Substitutions in a nanobody designed against a CENP-V/GFA domain-containing protein

The target was a CENP-V/GFA domain-containing protein from Pseudomonadota.

Target sequence: MKDIRLVGGCACGAVRYQCVAEPALVAHCHCRDCQRASGAAMSTVFAVPRATLHRSGQTRTYATRGDSGNPVLRHFCGECGSPLFSEVAILPELQFIRVASLDDPAKVSPTMHIYCHSAQPWGRPLDGLPQFAKMPG

Starting nanobody, numbered sequentially: EVQLVESGGGLVQAGGSLRLSCAASGFTGPILGSGWYRQAPGKQRVVVASIYINGVKIYPDSVKGRFTISRDNAKNTVYLQMNSLKPEDTAVYYCAKVEFTESGLARHWGQGTQVTVSS

Structure prediction before any mutation:
């Protein structure tokens, strides 16, 4: 319900960011694109108003489409490869940020799992948070 | 089938107020966020208020302090209270909602409601 200071960056330090905001969403995303982009079973992301994000250093980008076909622009560090940001075209006011890139990831708490239909059998959630896939079934 | 129906538009004098409503039905997944957009003739559709699943509200500077978004989850309805209206606020106002679907995020639009602010 209130703004928090969130700071982070890539593994090598070439890209840094900070924002003061209340995240609009904190979620574990199990879609195939997030699996490939993270190299893991899922990707945990948070979203803040894009205008609140201040960053330094140059990212490289990769343009793709999410599972629904909506355009997504992914940002990563060209030096160390750390995935950092996503810009989703249908939500132009938000910046999605990888929780793992925060200096203190415990400052945010995921509240849900999304795209669970795409979750791998060996990577299904066990934490009891709400799961959304082919909801409601 | 998702349906969004806006109401509450009309003609109002500068300095006046209007309250827009957006009634929604047919969603099968959770709603990440809802918003109000406006489009003046010959201009792009732009966001003027949004409210997200956790209750966070976002406004551009052009309307901050004058417009308030709110929602009633029991009625699946989102509202826009517009105060201190200016002729520059004249536009068609659209409700939008972004749903988590099995194939990804999907944005749904209403039909729009005209707001005209006379000087």
């Amino acid at each position: 319900m209130k703004d928090i200071r969130l700071v982070g960056g890539c593994a090598c330090g070439a890209v840094r960011y900070q924002c003061v905001a209340e995240p609009a969403l904190v979620a574990h995303c199990h879609c195939r694109d997030c699996q490939r982009a993270s190299g893991a079973a899922m990707s945990t992301v948070f979203a803040v108003p894009r205008a609140t994000l201040h960053r330094s250093g140059q990212t490289r980008t990769y343009a793709t489409r999410g599972d629904s076909g909506n355009p997504v622009l992914r940002h990563f560090c060209g030096e160390c490869g750390s995935p950092l940001f996503s810009e989703v075209a249908i939500l132009p006011e938000l910046q999605f940020i990888r929780v793992a890139s925060l200096d203190d990831p415990a400052k945010v708490s995921p509240t849900m799992h999304i795209y669970c239909h795409s979750a791998q059998p060996w990577g299904r959630p066990l934490d009891g948070l709400p799961q959304f896939a082919k909801m409601p079934g | 089938e998702v349906q969004l129906v806006e109401s509450g538009g009309g003609l109002v004098q500068a300095g006046g107020s209007l309250r827009l409503s957006c009634a929604a039905s047919g969603f099968t997944g959770p709603i990440l966020g809802s918003g109000w957009y406006r489009q003046a003739p010959g201009k792009q559709r732009v966001v003027v208020a949004s409210i997200y699943i956790n209750g966070v509200k976002i406004y551009p500077d052009s309307v901050k302090g004058r417009f308030t978004i709110s929602r009633d989850n029991a009625k699946n309805t989102v509202y826009l209270q517009m105060n201190s209206l200016k002729p520059e606020d004249t536009a068609v106002y659209y409700c939008a909602k972004v749903e988590f679907t099995e194939s990804g995020l999907a944005r749904h639009w209403g039909q729009g409601t005209q707001v005209t602010v006379s000087s």

All structures, and every verdict on whether binding rose, fell or held steady, came from computation rather than measurement.

Design 1 combined N54M and F100G in the nanobody. N54 had contacted target A24 and hydrogen-bonded to the backbone of target P23, while F100 lay against target I114. The pair was predicted to be tolerated but was not retained. M54 made a backbone hydrogen bond with target A24 and also reached L25 and V26, whereas G100 had no stable partner. The wider methionine contact may have offset the missing ring.

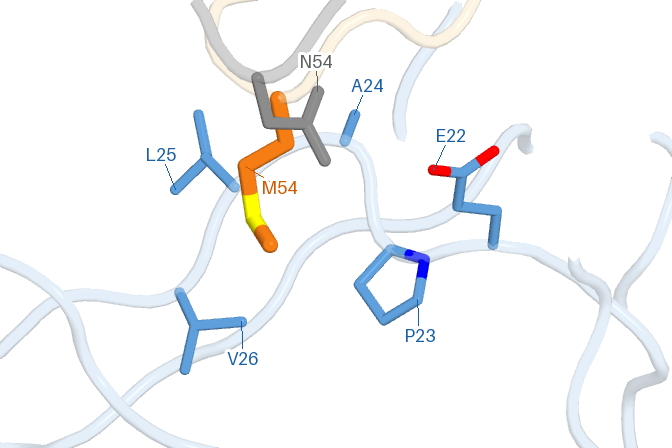
N54M beside target residues E22 to V26, with the old side chain gray, the new one orange and the target blue. Only one of the repeated predictions is pictured each time, with dashes for its possible hydrogen bonds; only those that persist from model to model count as bonds in the text.

Design 2 carried T28I and L105H. T28 had grazed target P136; L105 had rested on target I90, its backbone hydrogen-bonded to target S68, N70 and Y115. A large loss was predicted, and the nanobody could not be placed reliably. Polar histidine may suit the hydrophobic I90 surface poorly, although its effect was not isolated.

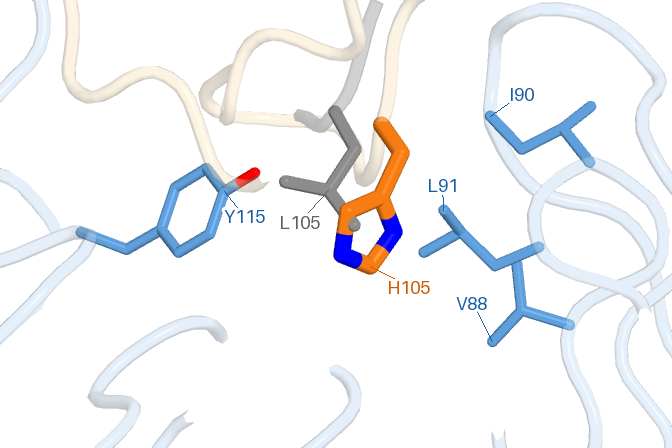
L105H with target V88, I90, L91 and Y115.

Design 3 paired L105K with R107Y. Both original residues had touched target I90, and R107 also hydrogen-bonded to its backbone. The combination was predicted to be severely damaging. No dependable binding geometry emerged, so disruption around I90 remained only a plausible explanation.

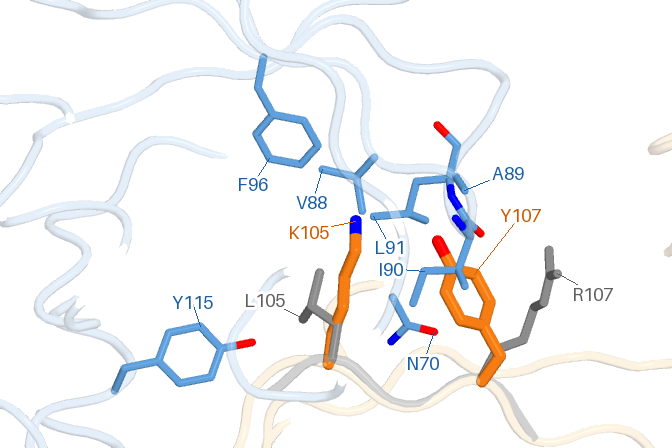
L105K and R107Y overlaid on the parent pose, near target N70, I90, L91 and Y115.

Design 4 joined T28I to S50K, replacing residues that had only brushed target P136 and E93, respectively. The result was a predicted loss. K50 formed a salt bridge with E93 and I28 made no steady contact, while nanobody V56 and E102 lost their packing on target A24 and K134. Accommodating the long lysine may have cost more than the charge pair returned.

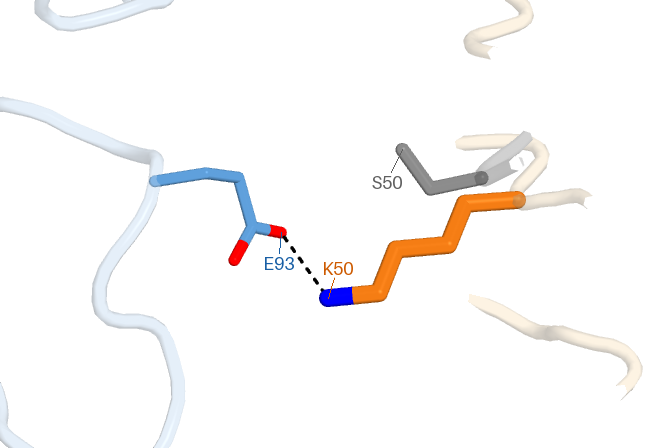
S50K beside target E93.

Design 5 introduced P30Y and I58Y, at positions that had contacted target F132 and P49, respectively. Predicted binding fell. Each tyrosine kept the same partner, but nanobody Y52 no longer packed against target E93, suggesting that added bulk disturbed the nearby fit.

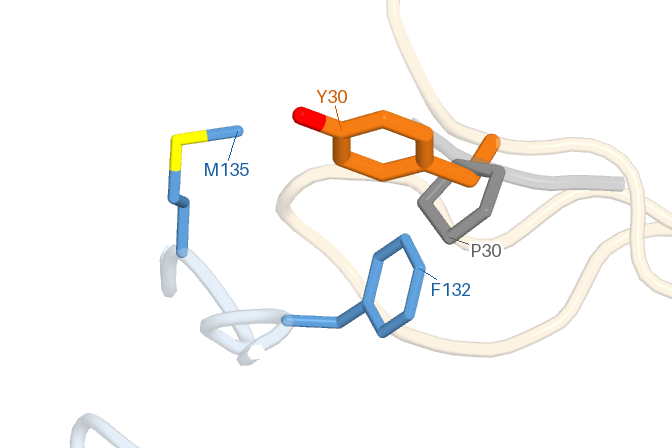
P30Y with target F132 and M135.

In design 6, S50H alone replaced the serine lying lightly against target E93. It was predicted to be damaging. H50 touched and hydrogen-bonded to E93, but nanobody P30 and F100 traded target F132 and I114 for G137 and M135, and nanobody L105 lost its bond to target Y115. The ring probably shifted the nanobody on the surface.

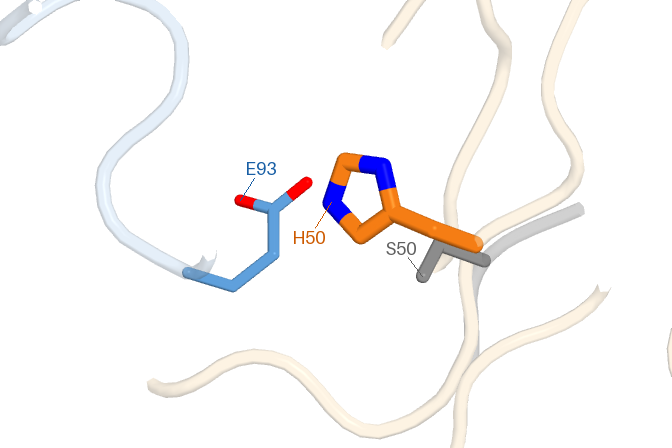
S50H beside target E93.

Design 7 made the substitution I53M in CDR2, where isoleucine had rested against target M112. A gain was predicted, and this became the parent sequence. M53 had the same partner, so the contacts did not explain the gain; an unbranched, flexible side chain may simply have fitted more comfortably.

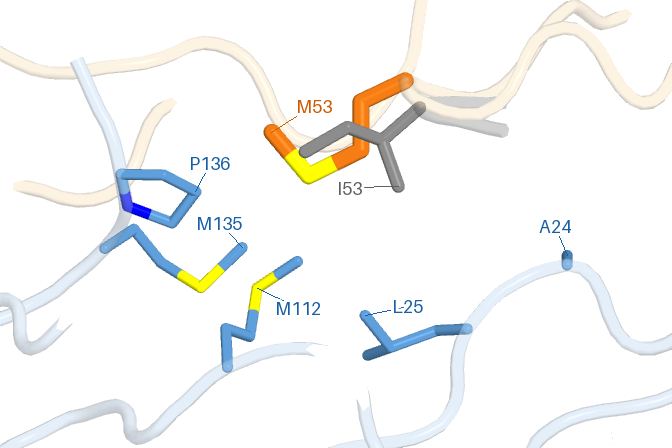
I53M among target A24, L25, M112, M135 and P136.

Design 8 carried T101R and A106S in CDR3. T101 had skimmed target K134, and A106 target N70 and I90. The pair was predicted to be neutral and was not kept. R101 only brushed target K134 and M135, and S106 target I90, consistent with peripheral roles for both positions.

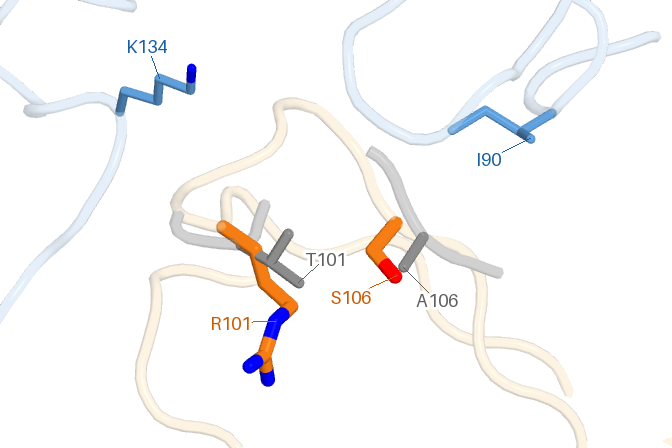
T101R and A106S with target I90 and K134.

Design 9 tested S50N, the serine now being hydrogen-bonded to target E93. The outcome was a predicted loss. N50 preserved that bond, but nanobody V98 lost its packing on target L91. Together with the lysine and histidine designs, this suggested limited room for anything larger than serine.

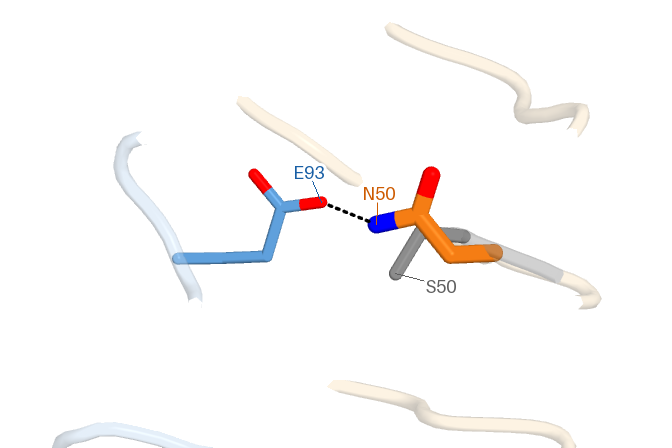
S50N beside target E93.

Design 10 combined P30M and G104Y. In the parent sequence, P30 had made marginal contact with target M135, and G104 with target S68 and Y115. These substitutions were predicted to be damaging. M30 settled against target M112 and F132, and Y104 against target S68, while nanobody E102 lost packing on target K134. Proline and glycine may have supported loop shapes that mattered more than the added contacts.

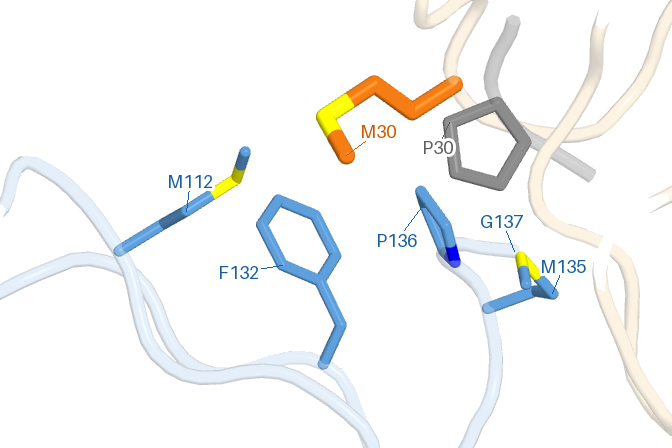
P30M with target M112, F132 and M135 to G137.

Design 11 introduced N54Y and R107F. N54 had hydrogen-bonded to the target backbone at P23 and A24, and R107 at I90. A predicted loss followed. Y54 spread over target A24, L25, V26 and T111, hydrogen-bonding to the latter two. F107 stayed against I90, but its side chain could not donate a hydrogen bond, which may have contributed.

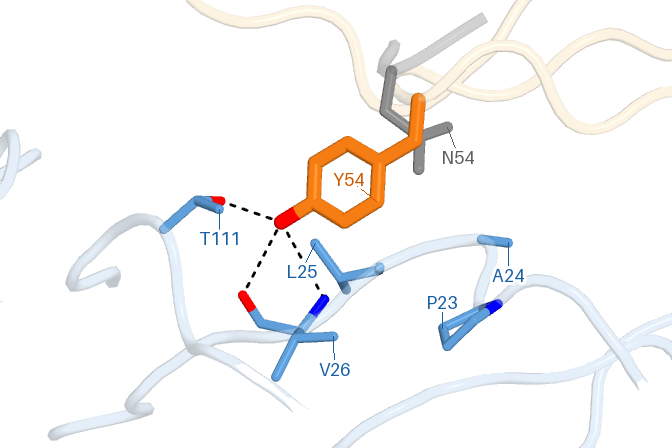
N54Y with target P23 to V26 and T111.

Design 12 paired S103R with R107K. S103 had shared a backbone hydrogen bond with target S68, and R107 had both touched and bonded to target I90. The pair was predicted to be strongly advantageous and entered the parent sequence. The R103 backbone bonded to target H117, while K107 preserved both interactions with I90. Nanobody V47 and I58 gained packing on target E93, and Y52 on target L91, although V98 and E102 lost theirs on target L91 and K134. The interface seemed to have settled differently, but neither substitution could be credited alone.

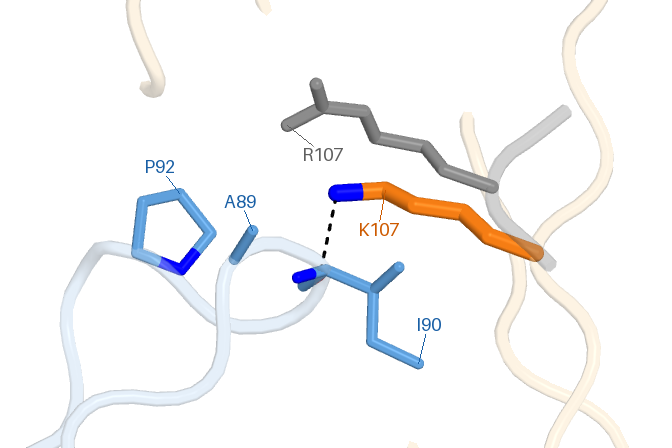
R107K with target A89, I90 and P92.

Design 13 carried Y52N and F100Y. Y52 had contacted target A24, L91, E93 and L94, with a hydrogen bond to E93; F100 had lain against target I114 and F132. The predicted loss was large, and no trustworthy complex was obtained. Asparagine probably could not replace the broad tyrosine surface, though the hydroxyl added at position 100 may also have interfered.

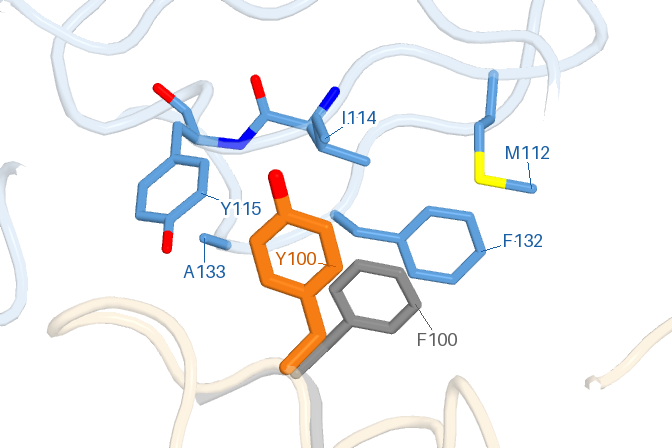
F100Y overlaid on the parent pose, near target M112, I114, Y115, F132 and A133.

Design 14 combined G33S and I58V. G33 had lacked a stable partner, while I58 had touched target P49 and E93. Their replacement gave a predicted gain and was carried forward. S33 grazed target L91, V58 kept both partners, and nanobody V98 gained packing on target I90. The smaller valine or a serine-stiffened CDR1 might have improved the fit.

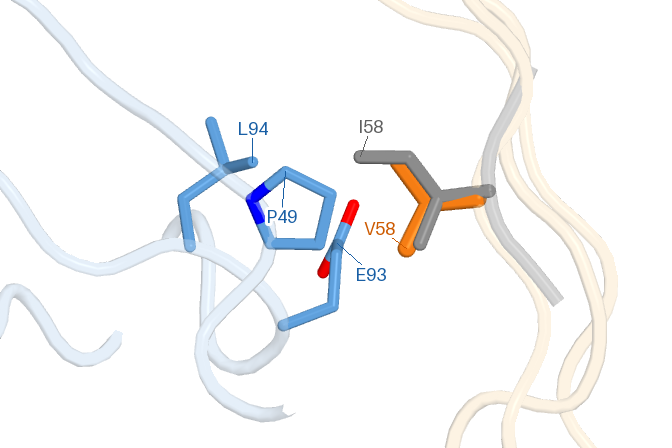
I58V with target P49, E93 and L94.

Design 15 replaced two glycines through G55W and G104V. G55 had made no steady contact, and G104 had only brushed target Y115 and A133. This was predicted to be highly damaging. W55 found no partner, and V104 merely grazed target D67 and Y115. Despite some new contacts elsewhere, nanobody Y52 lost packing on target L91 and E93, and N54 on target A24. One or both loops may have needed the backbone freedom of glycine.

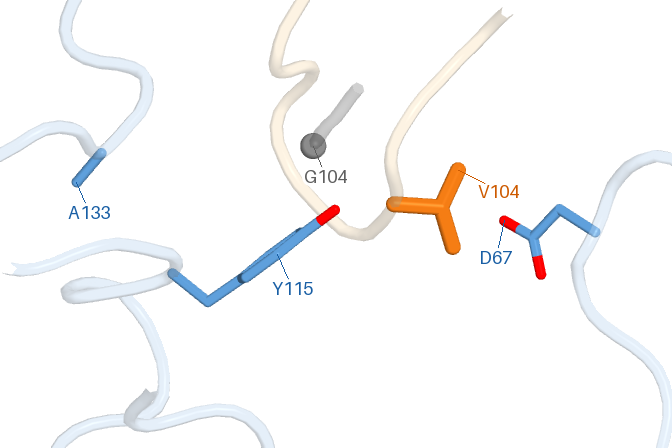
G104V with target D67, Y115 and A133.

Design 16 tested V56I, where valine had rested against target E22 and A24. A loss was predicted. I56 kept both partners, and the nanobody L105 backbone gained a hydrogen bond to target Y115, so the contacts left the result unexplained.

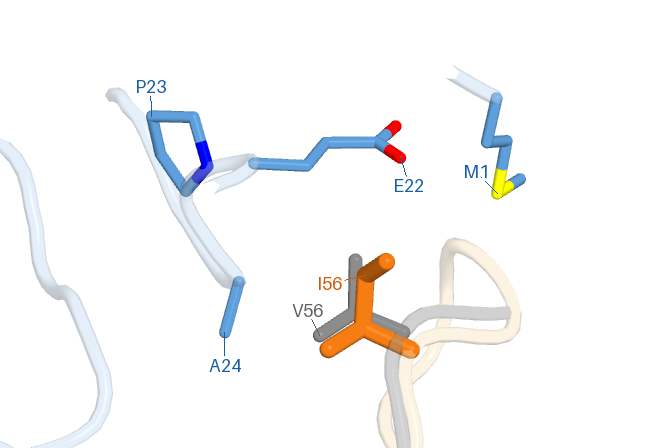
V56I with target M1, E22, P23 and A24.

Design 14 ranked highest overall. It carried G33S, I53M, I58V, S103R and R107K, with a confidently modelled interface and a large predicted gain over the starting nanobody.

Its sequence was: EVQLVESGGGLVQAGGSLRLSCAASGFTGPILSSGWYRQAPGKQRVVVASIYMNGVKVYPDSVKGRFTISRDNAKNTVYLQMNSLKPEDTAVYYCAKVEFTERGLAKHWGQGTQVTVSS

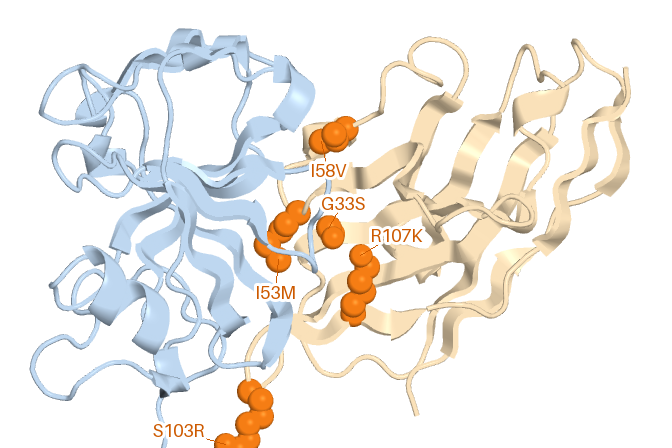
The final complex, with the target pale blue, the nanobody pale orange and the side chains differing from the start as orange spheres.

Overall, the predictions favored a binder that covered target I90 to L94 and the region around A24. Nanobody Y52 bridged the two with its aromatic ring, supported by a small serine at 50 bonding to target E93, N54 bonding to the target backbone, and compact valines at 56 and 58. Framework Y37 and V47 met target P92 and E93, P30 and F100 covered target F132, and F100 also reached target I114. Beside target I90, the favored arrangement had V98 and a long hydrogen-bond donor at 107, best seen as lysine together with R103. Methionine was preferred to isoleucine at 53.

The predictions argued against enlarging nanobody position 50 or 56. They also disfavored replacing P30, Y52, G55, G104 or L105, although that evidence came only from paired substitutions. Larger side chains often added contacts while lowering predicted binding, so preserving the fit of the whole interface appeared to matter more than any single new interaction.